# Substitutions in a minibinder against a Prosthecobacter fusiformis methyltransferase family protein

Target sequence (possibly a single domain): MLQKIGQRDMVAELGVNQGDFSQEILNISRPAVLHLVDIWGSERFHEGLFNEVQDKFKTEIERQAVRIHRKLSTEAASDFEDEYFDMIYIDTDHSYNTTRDELTAYSTKVKSDGIIAGHDYSMGNWIKAYRYGVIEAVHEFCIKYNWEILYLTADTLESQSFAIRRIVKD

Starting minibinder: HRRLRIRIIIVLSGNVAGIVEVDDNGELIPSSLERYPVRRSRRRGRPLTPAEALEVAREVLRAAQAFAPR

Every structure and effect described here comes from computational prediction, and none was measured.

## Ile8Ala and Phe67Tyr

Ile8Ala with Phe67Tyr came out far ahead of the starting design in the prediction and became the template. Binder Ile8 had only grazed target Leu152. The pose shifted, and Ala8 packed against target Tyr151 and took over Arg7's backbone hydrogen bonds to target Leu150 and Leu152. On the binder's helix, Phe67 had contacted target Met123 and Ile135, whereas Tyr67 met Ile135, Glu136 and His139. The new strand alignment may explain the gain, though neither substitution was tested alone.

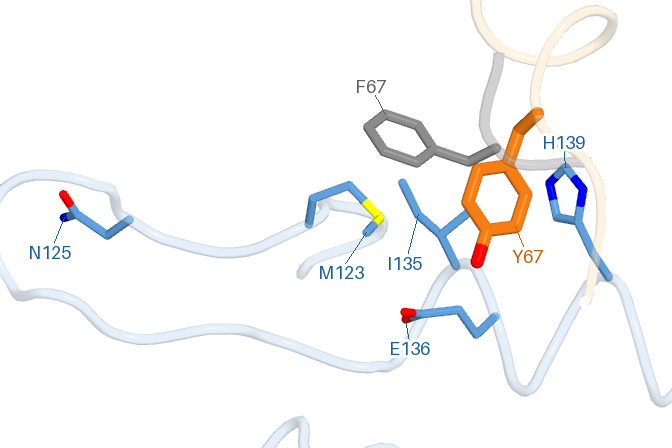
Phe67Tyr near target Met123, Ile135, Glu136 and His139, with the old side chain gray, the new one orange and target residues blue. Throughout, dashed lines are the polar contacts of just the one model drawn; the description keeps to bonds found in a majority of the models.

## Arg7Lys and Ile9Lys

Arg7Lys plus Ile9Lys was strongly disfavored by the calculation, which could not place the binder reliably. In the template, Arg7 formed a salt bridge with target Glu148, and Ile9 rested on target Leu152. Lysine preserves the charge at position 7, so a new charge beside that leucine seems the likelier problem.

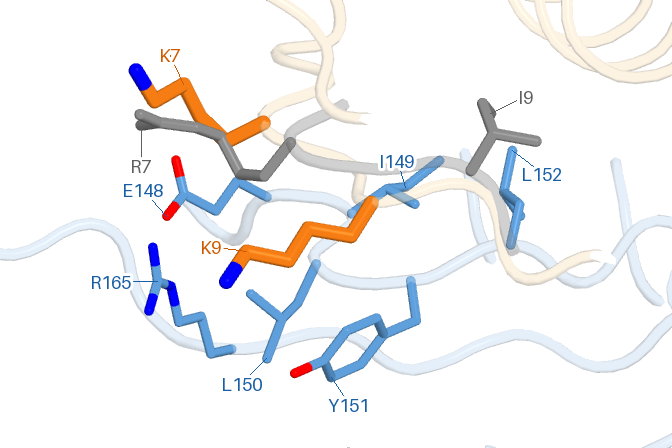
Arg7Lys and Ile9Lys beside target Glu148, Leu150 and Leu152.

## Arg2Val and Leu4Tyr

The modelled interface deteriorated with Arg2Val and Leu4Tyr. Binder Arg2 had hydrogen-bonded to the backbone of target Ile143 and Lys144, which valine's side chain cannot do. Tyr4 gained a hydrogen bond to target His139 but abandoned leucine's packing against target Cys142 and Ile149. Either loss could have mattered.

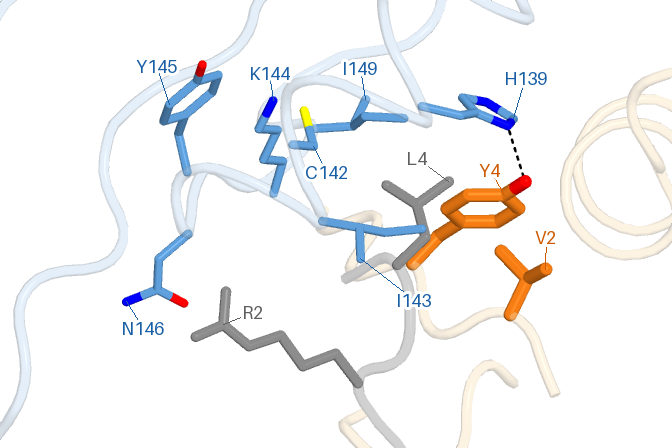
Arg2Val and Leu4Tyr near target His139, Cys142, Ile143, Lys144 and Ile149.

## Arg7Trp and Val11Met

Arg7Trp and Val11Met left predicted binding about unchanged. Trp7 replaced the salt bridge to target Glu148 with a hydrogen bond, while keeping the packing on target Leu150 and the backbone bond to Ile149. Met11, like valine, only brushed target Ala154. Binder position 7 apparently did not need a positive charge.

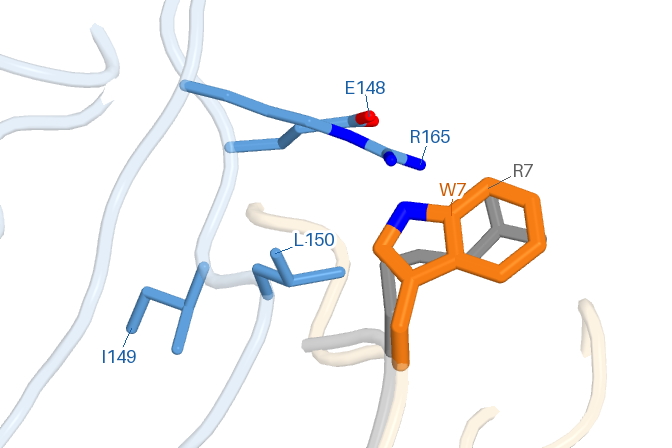
Arg7Trp beside target Glu148, Ile149 and Leu150.

## Arg40Glu and Arg70Met

With Arg40Glu and Arg70Met, the candidate came out level with the template. Binder Arg40 had scarcely reached target Asn27, and terminal Arg70 had formed a salt bridge with target Glu136. Neither replacement held a stable contact, suggesting that this bridge contributed little, as is common for exposed ion pairs.

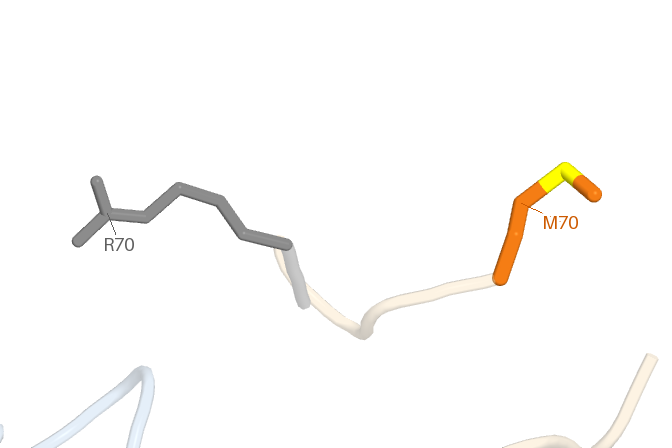
Arg70Met, with the old binder laid onto the new pose and no target residue near enough to draw.

## Arg40Pro and Arg43His

Arg40Pro with Arg43His fell far behind in the prediction, leaving no dependable pose. Binder Arg43 had formed salt bridges with target Asp155 and Glu158, which the shorter, mostly neutral histidine would struggle to maintain. Position 40 had tolerated glutamate, but proline restricts the backbone and might have distorted this loop.

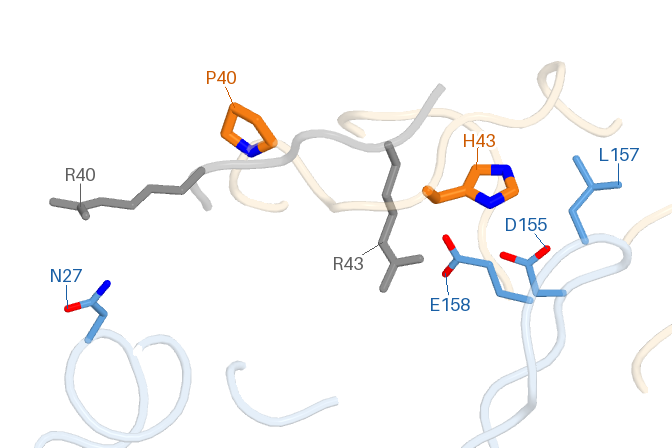
Arg40Pro and Arg43His near target Asn27, Asp155, Leu157 and Glu158.

## Leu12Ile and Tyr67Arg

Leu12Ile and Tyr67Arg were predicted to impair binding severely, and the binder's placement became uncertain. Leu12 had made a backbone hydrogen bond to target Ala154 and packed on Asp155. Tyr67 had covered target Ile135, Glu136 and His139. Arginine may suit that partly hydrophobic patch poorly, but the isoleucine's share of the effect is unknown.

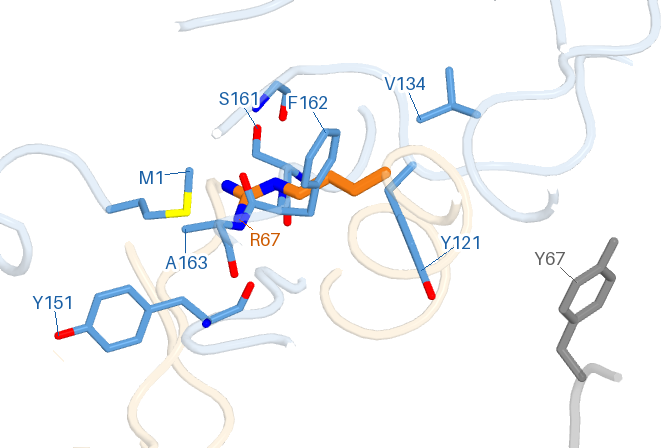
Tyr67Arg, with the variant laid onto the earlier design's pose, near target Tyr121, Val134, Tyr151 and Phe162.

## Ile9Met and Tyr36Thr

The calculation disfavored Ile9Met with Tyr36Thr. Met9 retained the contact with target Leu152, but Thr36 lost the tyrosine's packing against target Gln3 and Lys4. Binder Glu34's salt bridge to Lys4 also disappeared, as did Ile19's contact with target Tyr151. Threonine was probably too short to support this part of the interface.

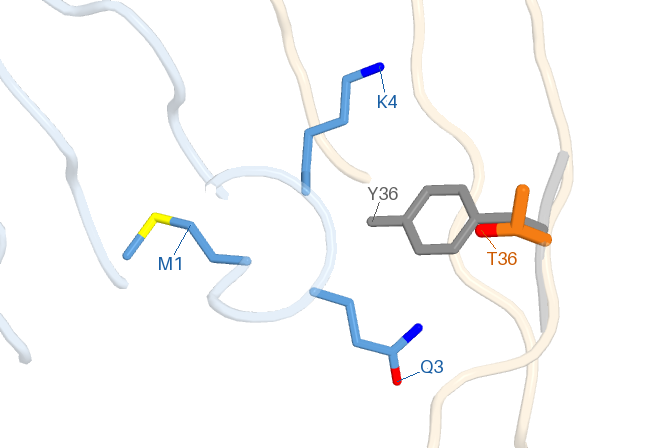
Tyr36Thr beside target Met1, Gln3 and Lys4.

## Ile10His and Arg44Leu

Ile10His and Arg44Leu came out behind in the prediction. Binder Ile10 had nestled among target Met1, Lys4, Tyr151 and Thr153. Histidine kept the backbone bonds to target Leu152 and Ala154 but packed only on Thr153. Leu44 lost merely a faint contact with target Leu157, so reduced hydrophobic packing at position 10 is the more plausible cause.

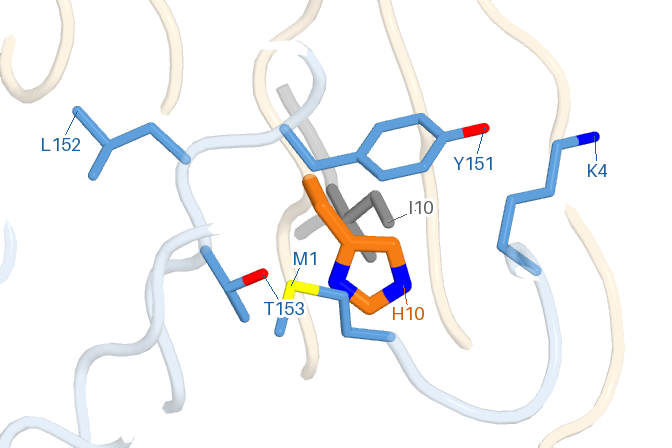
Ile10His near target Met1, Lys4, Tyr151 and Thr153.

## Arg5Glu and Val11Trp

Arg5Glu together with Val11Trp was predicted to impair binding. Binder Arg5 had formed a salt bridge with target Glu148 and packed on Ile167, whereas Glu5 brought like charges together. Trp11 still only skimmed target Ala154, yet neighboring binder Leu12 lost its backbone bond to Ala154 and its packing on Asp155.

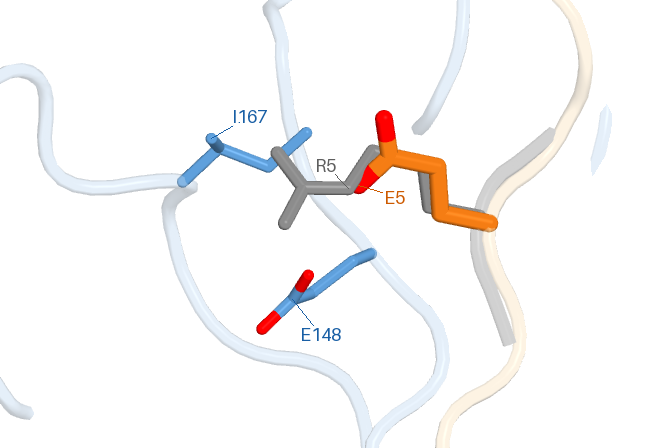
Arg5Glu near target Glu148 and Ile167.

## Ile19Tyr and Arg44Met

The modelled interface held steady with Ile19Tyr and Arg44Met. On the binder's second strand, Tyr19 packed against target Lys4 and Tyr151 just as isoleucine had. Met44 made fuller contact with target Leu157, while binder Tyr36 slipped off Lys4, with no net benefit.

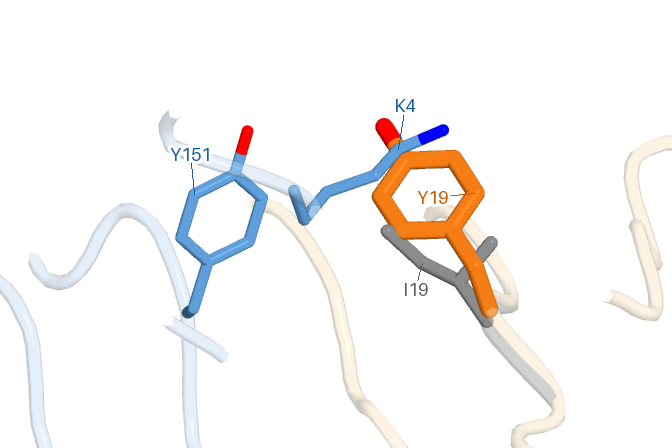
Ile19Tyr beside target Lys4 and Tyr151.

## Arg5Glu and Leu12Thr

Arg5Glu paired with Leu12Thr made no appreciable difference to the prediction. Glu5 again sat near target Glu148 and kept its backbone bond to Ile149. Thr12 gave up packing on target Asp155 but preserved the bond to Ala154. Because the charge reversal was tolerated here, the earlier setback more likely involved Trp11 and the loosened end of the strand.

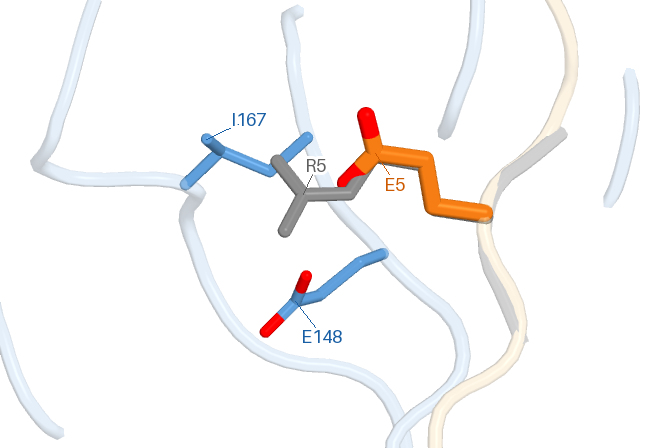
Arg5Glu with target Glu148 and Ile167.

## Leu4Gln and Tyr36His

Under Leu4Gln and Tyr36His, the modelled interface deteriorated. Gln4 kept leucine's contacts with target His139, Cys142 and Ile149, although its amide is less suited to that largely nonpolar site. His36 lost hold of target Gln3 and Lys4, and binder Glu34's salt bridge broke again. The resemblance to Tyr36Thr pointed toward position 36 without isolating it.

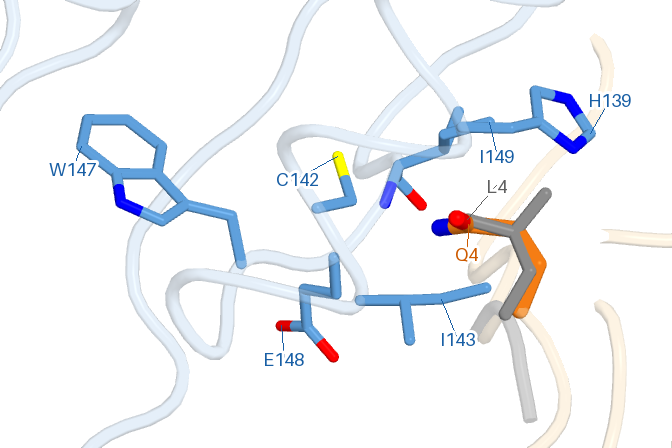
Leu4Gln near target His139, Cys142 and Ile149.

## Ile19Ala and Tyr67Trp

Ile19Ala with Tyr67Trp was neither favored nor disfavored. Ala19 lost target Tyr151 and barely reached Lys4, while Trp67 covered the same target residues as tyrosine: Ile135, Glu136 and His139. Having accepted both larger and smaller side chains, binder position 19 appeared undemanding.

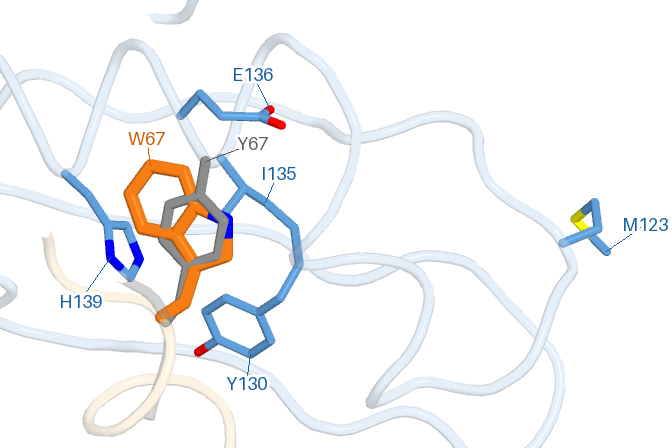
Tyr67Trp near target Ile135, Glu136 and His139.

## Arg39Tyr and Arg44Gln

Predicted binding stayed much the same with Arg39Tyr and Arg44Gln. Tyr39 no longer packed on target Gln3 but kept the hydrogen bond to it, which came from the binder's backbone. Gln44 shed arginine's marginal contact with target Leu157. Neither arginine side chain seemed essential.

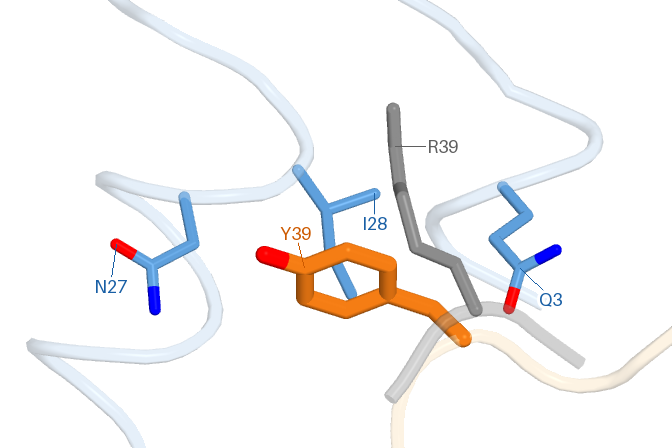
Arg39Tyr near target Gln3, Asn27 and Ile28.

## Leu12Tyr and Tyr67Ala

Leu12Tyr and Tyr67Ala were predicted to improve binding, and this candidate became the template. Tyr12 kept leucine's contacts with target Ala154 and Asp155, added packing on Thr153 and hydrogen-bonded to the backbone of target Met1. Ala67 only grazed target Ile135 and His139. Tyrosine's reach and hydroxyl at position 12 offer a plausible explanation, though removing bulk at 67 may also have helped.

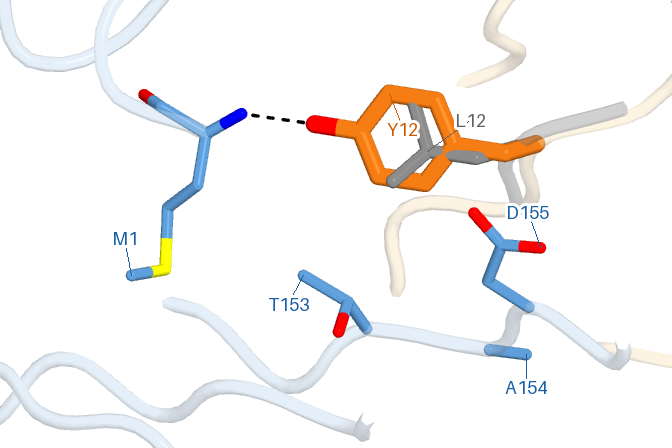
Leu12Tyr beside target Met1, Thr153, Ala154 and Asp155.

## The resulting design

The best design overall carried Ile8Ala, Leu12Tyr and Phe67Ala relative to the start. It came out far ahead of that design, with a confidently predicted interface.

Final sequence: HRRLRIRAIIVYSGNVAGIVEVDDNGELIPSSLERYPVRRSRRRGRPLTPAEALEVAREVLRAAQAAAPR

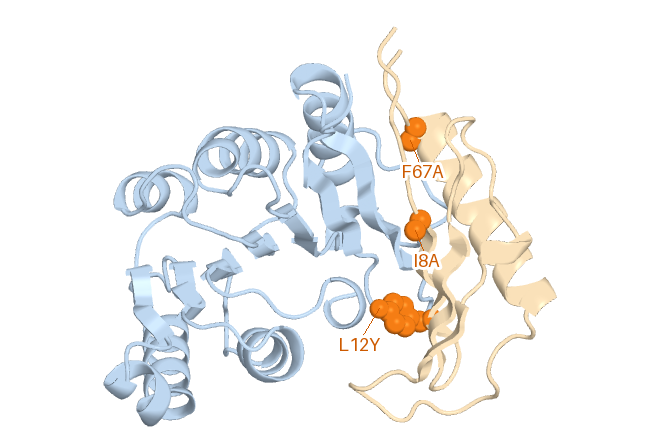
The final complex, with the target pale blue, the binder pale orange and side chains differing from the start as orange spheres.

## What this target wants from a binder

The predictions favor a binder that pairs its backbone with the target stretch from Ile149 to Ala154, through binder positions 5, 7, 8, 10 and 12. Because substitutions came in pairs, side-chain preferences remain inferences. The favored pattern has alanine at 8, hydrophobic residues at 9 and 10, and tyrosine at 12 reaching target Met1. Around that strand, it retains binder Arg2 and Leu4 near target His139 to Lys144, Tyr36 against target Gln3 and Lys4, and Arg43 beside target Asp155.

Binder positions 5, 7, 19, 39, 44 and 70 tolerated considerable change, and position 67 did not need an aromatic ring. The calculations caution against lysine at 9, histidine at 10, tryptophan at 11, smaller polar residues at 36, proline at 40 combined with histidine at 43, and arginine at 67 combined with isoleucine at 12.